Nanobody mutations against a PIN domain-like protein

The target is a PIN domain-like nucleic acid-binding protein from Caldicellulosiruptor.

Target sequence: MREKIKKLIDKVAILDTNVIIDFQRLSYLEIPLQVFSKVFVSGFVVSKELPAEVVKKLKDLGYDIANLETEEGYSFFQELKKFKALSVYDRLVISIALQEKIICVSNDKPVRKICKKYGINSTGTLGILCAAFEKGIISKKELKELIDGYQSNSGAYINKDIINEIIRIYHL

Starting nanobody, numbered sequentially: QVQLQESGGGLVQPGGSLRLSCAASGSLSSAHILGWYRQPPGKQREWVATIFAGGTTLYADSVKGRFAISRDNAKNTVYLQMNDLKPEDTAVYYCNARYAGEESWGQGTQVTVSS

Co-folded model of the target and the binder:
Amino acid sequence: MREKIKKLIDKVAILDTNVIIDFQRLSYLEIPLQVFSKVFVSGFVVSKELPAEVVKKLKDLGYDIANLETEEGYSFFQELKKFKALSVYDRLVISIALQEKIICVSNDKPVRKICKKYGINSTGTLGILCAAFEKGIISKKELKELIDGYQSNSGAYINKDIINEIIRIYHL
Amino acid sequence: QVQLQESGGGLVQPGGSLRLSCAASGSLSSAHILGWYRQPPGKQREWVATIFAGGTTLYADSVKGRFAISRDNAKNTVYLQMNDLKPEDTAVYYCNARYAGEESWGQGTQVTVSS
């Protein structure tokens, strides 16, 4: 687990809407920008799923907009239509990750499974929090507080086995 | 770091065939996404084909049905079989490997389709 987490540091990533909301609810939209060298959001998500005030905040902090632009990206987007579990938003985020050759950040199980199937590097909110600790951006105490806050905000969909493994690895 | 070396380019008549090879050295993983790109004379580099870790393939419309990408993970090699070659396929062909947010390119191999 730790070796995969360390490999996230200073890479480029695209975040789905839910991961953006996770960091907004934690009041730490700057953490992904400190872990990654560049952070993208999808132009379609920006226009359709986020309030204008959140979009402005993302841009002011330094988030960049990405869209499908290449023949390879569009071709892969069409390929992904065969997976019924993927929304159009899911297909966009995965296809932009391929196009830009970057990390796909999502907590959605179908998205993570498809990324693994195709060899697209992926992580989630917990991966970013752990990478922030590994990079020295946050303390061990802050990591514990942010994980607790994330669990409180996100409800039942967080895998307890993943949380317990993080607690064990980082001695939280 | 992956180091890539293309081979198999050359001069061929229209309608002919060529098979390009790209040998990888260093830390190539079976999880790498592998691909071919080409740069026609006086034009920008363009995507040709991709093969994913699980073997799924994608092709540019201009080559679909004529080109076939394949990989041999045991030999750390990716191939491009080019059939029914046209003058428009004349380009320097580049091999590409992507893994964990990193990208590597080969030096390129020249393919010339001419009478």

The structures here are computed, and every verdict on binding is drawn from them rather than from measurement.

1. What does Leu58Asp do in the nanobody's CDR2?

Prediction: The mutation is strongly damaging. Leu58 rests against the target's helical Ser75, Phe76 and Glu79, whereas aspartate keeps no lasting contact and the nanobody docks differently. Losing a hydrophobic surface beside Phe76 and bringing negative charge near Glu79 probably both count. The starting design remains the parent sequence.

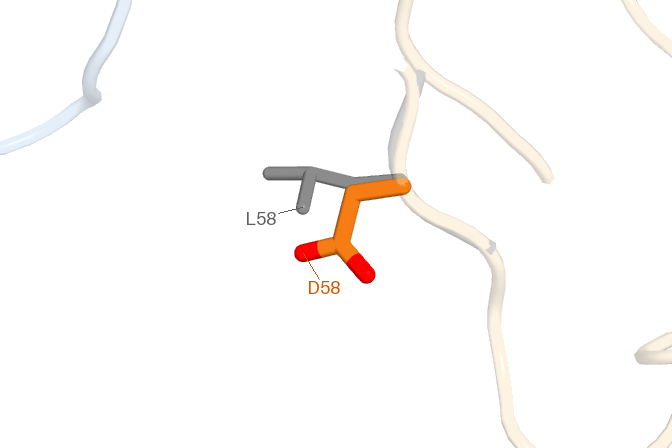
Leu58Asp, with the old binder laid onto the new pose; close-ups show old side chains gray, new ones orange and target residues blue, though none is near enough to draw here. In every panel, a dashed line is a polar contact in that particular model; the text counts only contacts that most of the models share.

2. How does Phe52Arg, also in CDR2, fare?

Prediction: Heavy damage is expected. Phe52 nestles against the target's Phe76, Leu98 and Tyr118, but the mutant finds no reliable binding arrangement. This largely hydrophobic patch presumably favors an aromatic ring over a flexible, charged chain. Phe52 stays.

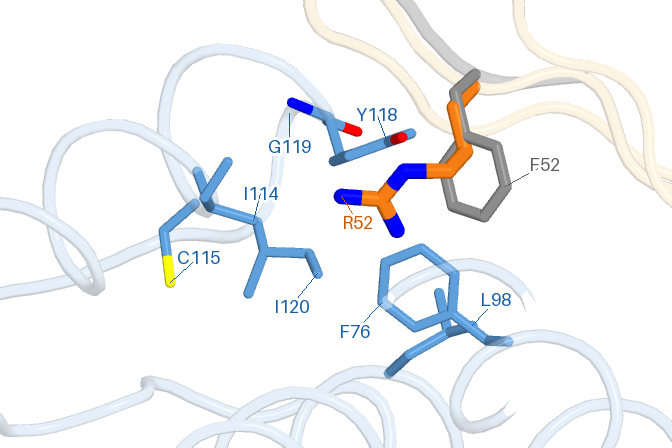
Phe52Arg laid onto the earlier pose, with target residues including Phe76, Leu98 and Tyr118.

3. What follows from Arg98Gln in CDR3?

Prediction: This mutant is far worse than the parent sequence. The nanobody's Arg98 forms a salt bridge with target Glu72 and lies against target Lys101. Neutral glutamine cannot supply that charge pairing, which may be why its placement becomes uncertain. Arginine is kept.

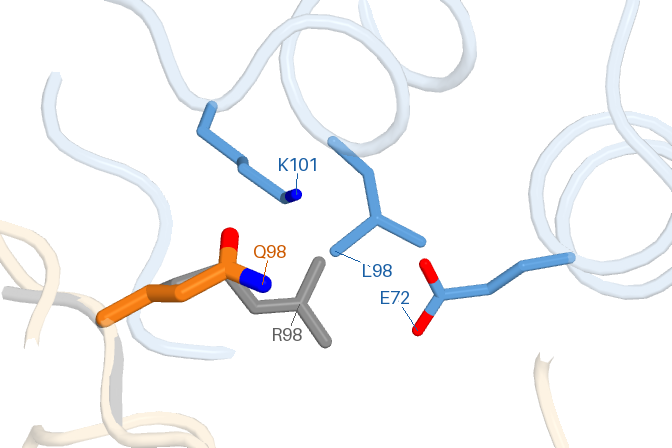
Arg98Gln laid onto the earlier pose, with target Glu72, Leu98 and Lys101.

4. What is the effect of Ile33Val in CDR1?

Prediction: It is tolerated, with no real gain or loss. Ile33 touches the target's Leu98 and Gly119, while valine, one carbon smaller, retains only Gly119. The reach to Leu98 seems dispensable when the residue stays branched and hydrophobic. The parent sequence is unchanged.

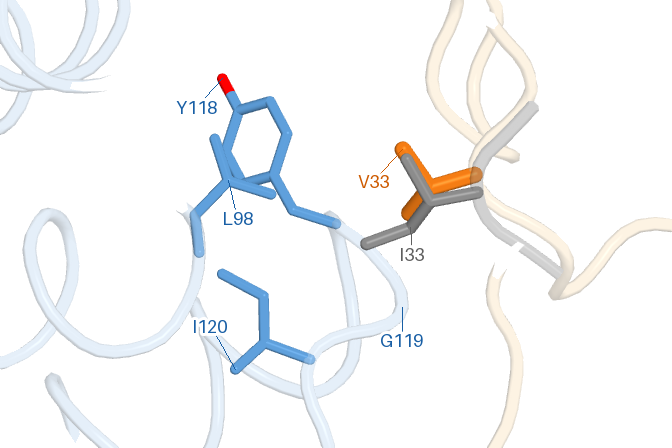
Ile33Val beside target Leu98, Tyr118, Gly119 and Ile120.

5. What happens with Glu102Gln in CDR3?

Prediction: The outcome is essentially neutral. The nanobody's Glu102 only grazes target Lys11, and glutamine has no persistent partner. Opposite charges this loosely associated appear to contribute little. The mutation is not carried forward.

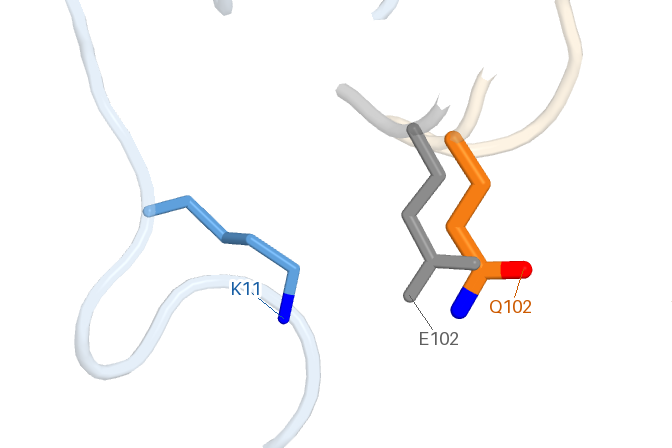
Glu102Gln beside target Lys11.

6. How does Phe52Gln compare with the parent sequence?

Prediction: It is severely damaging. The ring's contacts with target Phe76, Leu98 and Tyr118 give way to an unresolved docking. Since glutamine is uncharged, arginine's charge is unlikely to be the whole problem at this position; the missing ring is the common factor. Phe52 is retained.

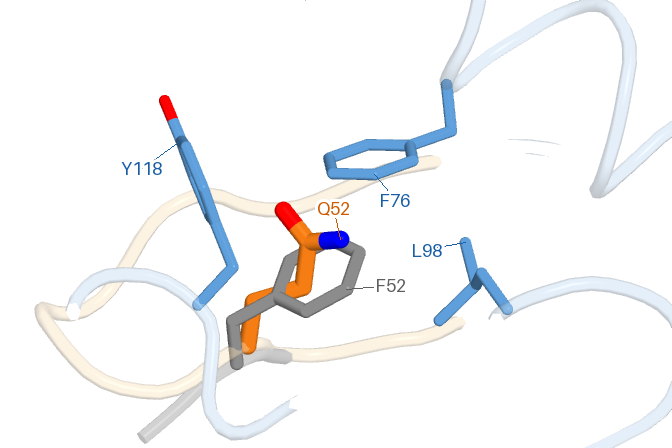
Phe52Gln with target Phe76, Leu98 and Tyr118.

7. What does Leu58Tyr bring to CDR2?

Prediction: The result is a large setback. Leucine fits against the target's Ser75, Phe76 and Glu79, but tyrosine yields no trustworthy complex. Its rigid ring may be too bulky for this helix face. Together with the aspartate mutant, this suggests a need for a medium-sized nonpolar residue, and Leu58 stays.

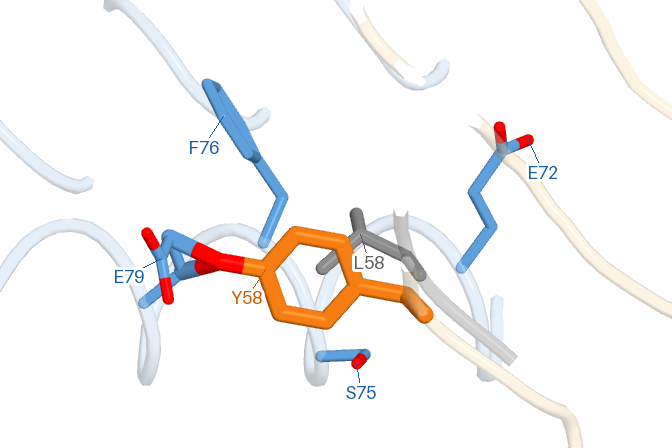
Leu58Tyr with target Glu72, Ser75, Phe76 and Glu79.

8. Where does Ala53Glu in CDR2 lead?

Prediction: The mutation proves highly damaging. Ala53 just brushes the target's Lys117, Tyr118 and Gly119, yet with glutamate the nanobody has no convincing placement. Those faint contacts do not explain so large a loss; possibly a long, charged side chain lacks room where the backbones approach. Alanine remains.

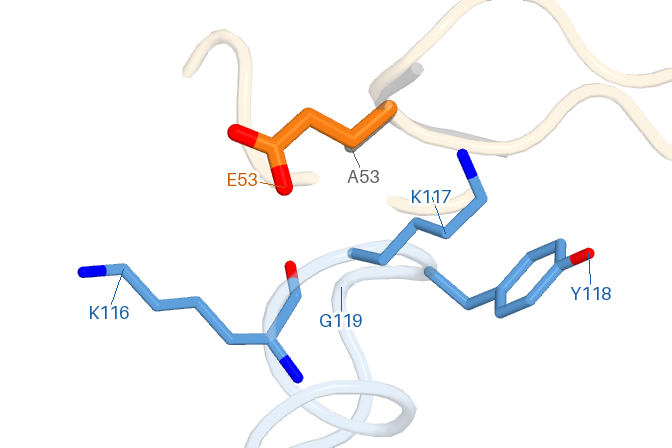
Ala53Glu laid onto the earlier pose, with target Lys116, Lys117, Tyr118 and Gly119.

9. What comes of Gly101Gln in CDR3?

Prediction: The change is advantageous. The nanobody's Gly101 hardly reaches target Lys101 and Asn121. Glutamine extends to the target's Lys11, Ile102 and Ile103 and hydrogen-bonds to the backbone of its Val12. Engaging these strands apparently outweighs the loss of contact between nanobody Ile33 and target Leu98. This mutant becomes the parent sequence.

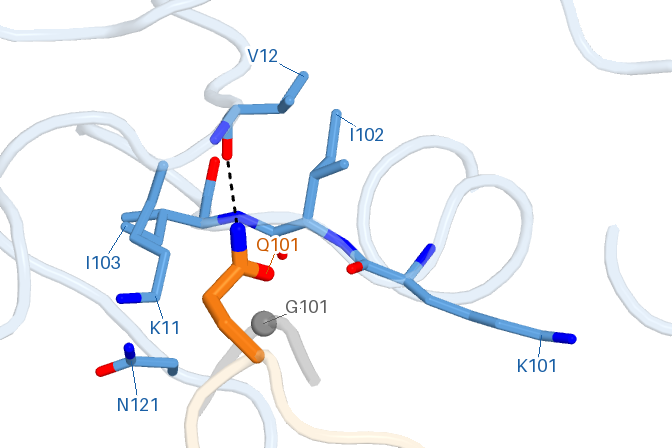
Gly101Gln with target Lys11, Val12, Lys101, Ile102, Ile103 and Asn121.

10. How does the nanobody respond to Ile33Gln in CDR1?

Prediction: The damage is substantial. Ile33 sits against target Gly119, whereas glutamine only skims Leu98, Tyr118 and Gly119. The nanobody shifts, and its Thr50 loses a hydrogen bond to target Glu72, its Leu58 leaves Ser75, and its Gln101 leaves Lys11. Unlike valine, a longer polar chain seems to unsettle the wider interface. Ile33 is kept.

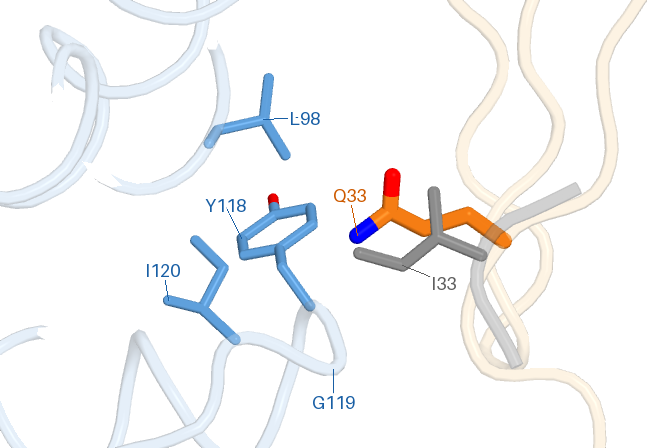
Ile33Gln beside target Leu98, Tyr118, Gly119 and Ile120.

11. What difference does Gly54Asn make in CDR2?

Prediction: This mutant comes out ahead, so the mutation is advantageous. Gly54 scarcely meets target Lys117. Asparagine lies against Lys117 and Tyr118, and backbone-to-backbone hydrogen bonds now join nanobody Asn54 to Lys117 and nanobody Ala53 to Tyr118. Asparagine readily adopts glycine-like turn shapes, so it may preserve the loop while adding contact. Although nanobody Leu58 parts from target Glu79, Gly54Asn joins Gly101Gln in the parent sequence.

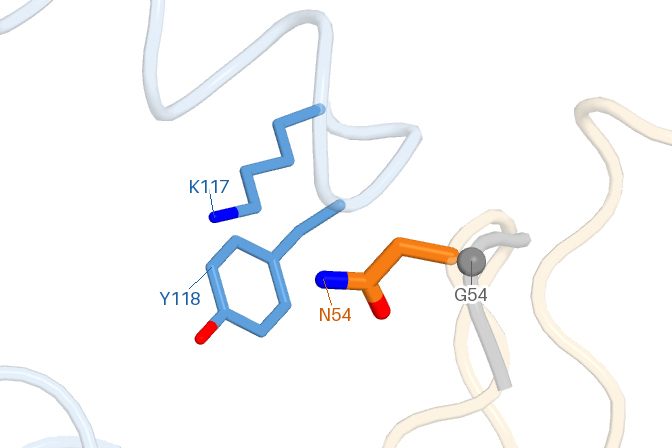
Gly54Asn with target Lys117 and Tyr118.

12. What is the outcome of Gln101Ile in CDR3?

Prediction: It is markedly damaging. Gln101 contacts the target's Lys11, Ile102 and Ile103, but the isoleucine mutant cannot be placed with confidence. Hydrophobic neighbors evidently do not guarantee a home for a hydrophobic residue: branching next to the backbone may fit poorly, and isoleucine offers no side-chain hydrogen bond. Gln101 stays.

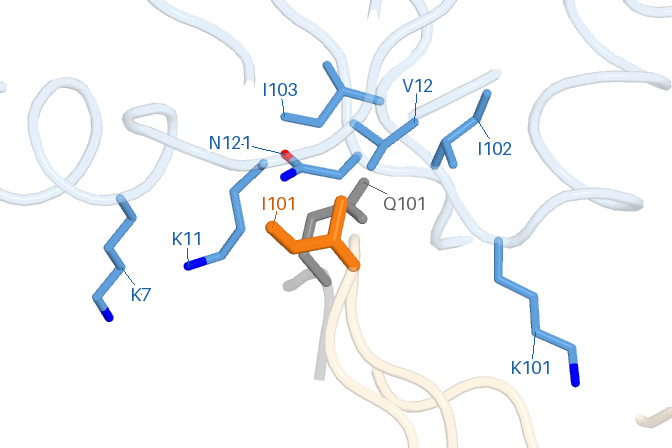
Gln101Ile laid onto the earlier pose, with target residues including Lys11, Val12, Ile102 and Ile103.

13. And what of Gln101Asn?

Prediction: The mutation is tolerated, leaving the design about level. Asparagine preserves glutamine's contacts with target Lys11, Ile102 and Ile103 and hydrogen-bonds to the Ile103 backbone. An amide of either length seems to suit this site, where the target's backbone offers polar partners. The parent sequence keeps glutamine.

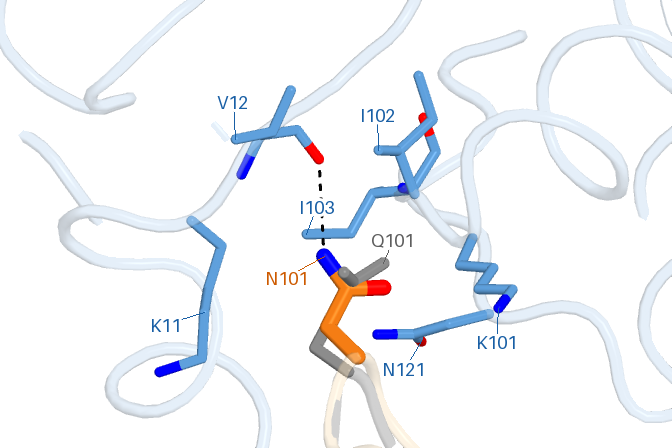
Gln101Asn with target Lys11, Val12, Lys101, Ile102, Ile103 and Asn121.

14. How does Asn54Thr play out in CDR2?

Prediction: The mutant falls far behind. Asn54 contacts target Lys117 and Tyr118 and bonds to the Lys117 backbone, while threonine holds no stable contact. The nanobody moves, breaking its Ala53 backbone bond to Tyr118 and its Ile33 contact with target Gly119. Branched threonine may resist a turn that glycine and asparagine allow. Asn54 is retained.

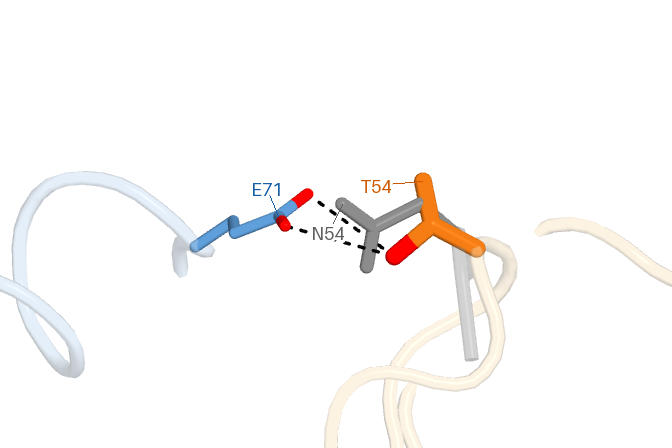
Asn54Thr, with the old binder laid onto the new pose and target Glu71 drawn.

15. What does Arg98Leu do in CDR3?

Prediction: It is strongly damaging. Arginine pairs with target Glu72 and leans on target Lys101; with leucine, no dependable arrangement emerges. Neither a polar nor a hydrophobic neutral replacement serves, which points to the salt bridge as the likely requirement. Arg98 remains.

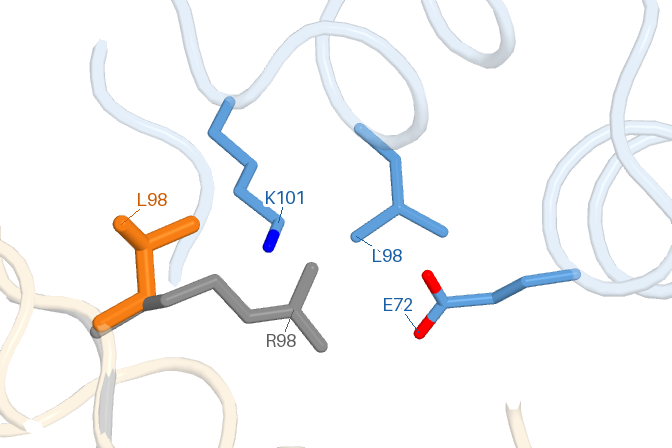
Arg98Leu laid onto the earlier pose, with target Glu72, Leu98 and Lys101.

16. What results from Phe52Glu in CDR2?

Prediction: Again the damage is large. Phenylalanine covers the target's Phe76, Leu98 and Tyr118, and glutamate leaves the docking in doubt. Positive, neutral and negative polar replacements all fare badly, suggesting that the patch needs hydrophobic cover. The parent sequence stands.

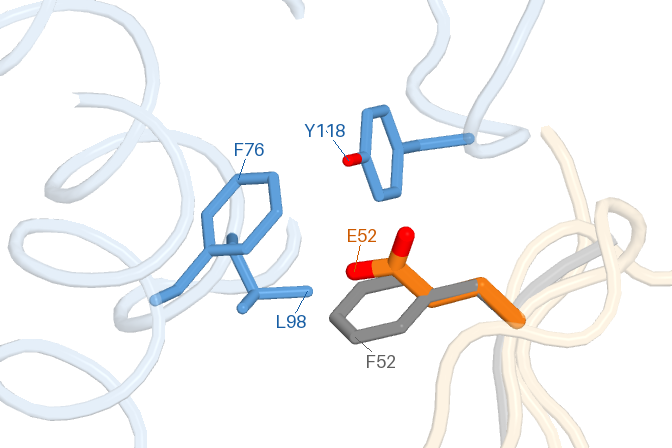
Phe52Glu laid onto the earlier pose, with target Phe76, Leu98 and Tyr118.

The best design overall is Gly54Asn/Gly101Gln, predicted to be far better than the starting nanobody and to form a well-defined interface.

Final sequence: QVQLQESGGGLVQPGGSLRLSCAASGSLSSAHILGWYRQPPGKQREWVATIFANGTTLYADSVKGRFAISRDNAKNTVYLQMNDLKPEDTAVYYCNARYAQEESWGQGTQVTVSS

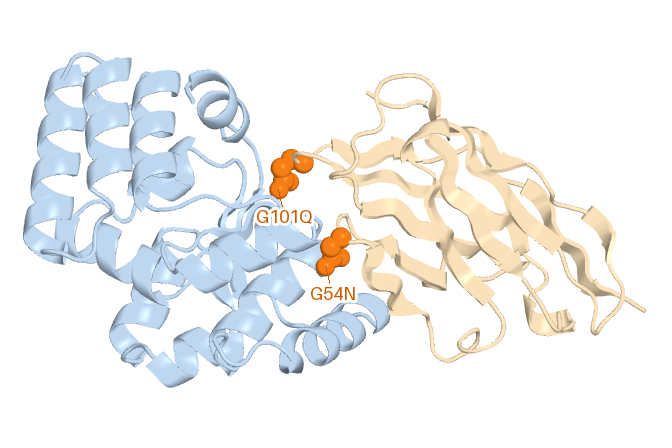
The final complex, with the target pale blue, the nanobody pale orange and the side chains changed by Gly54Asn/Gly101Gln as orange spheres.

What does this target want from a binder? The predictions favor a hydrophobic center, with nanobody Phe52 against target Phe76, Leu98 and Tyr118, nanobody Leu58 against target Ser75 and Phe76, and isoleucine or valine at nanobody position 33 beside target Gly119. They also favor nanobody Arg98 paired with target Glu72. On the nanobody's loops, Ala53 and Asn54 allow backbone bonding to target Tyr118 and Lys117, and glutamine or asparagine at position 101 reaches target Lys11, Ile102 and Ile103. The nanobody's Trp47, Thr50, Thr56, Asp61 and Glu103 also make modelled contacts but are untested, while its Glu102 can lose its charge at little cost.

The predictions argue against polar replacements at nanobody positions 33 and 52, aspartate or tyrosine at 58, glutamate at 53, removing the positive charge at 98, and side chains branched next to the backbone at 54 and 101.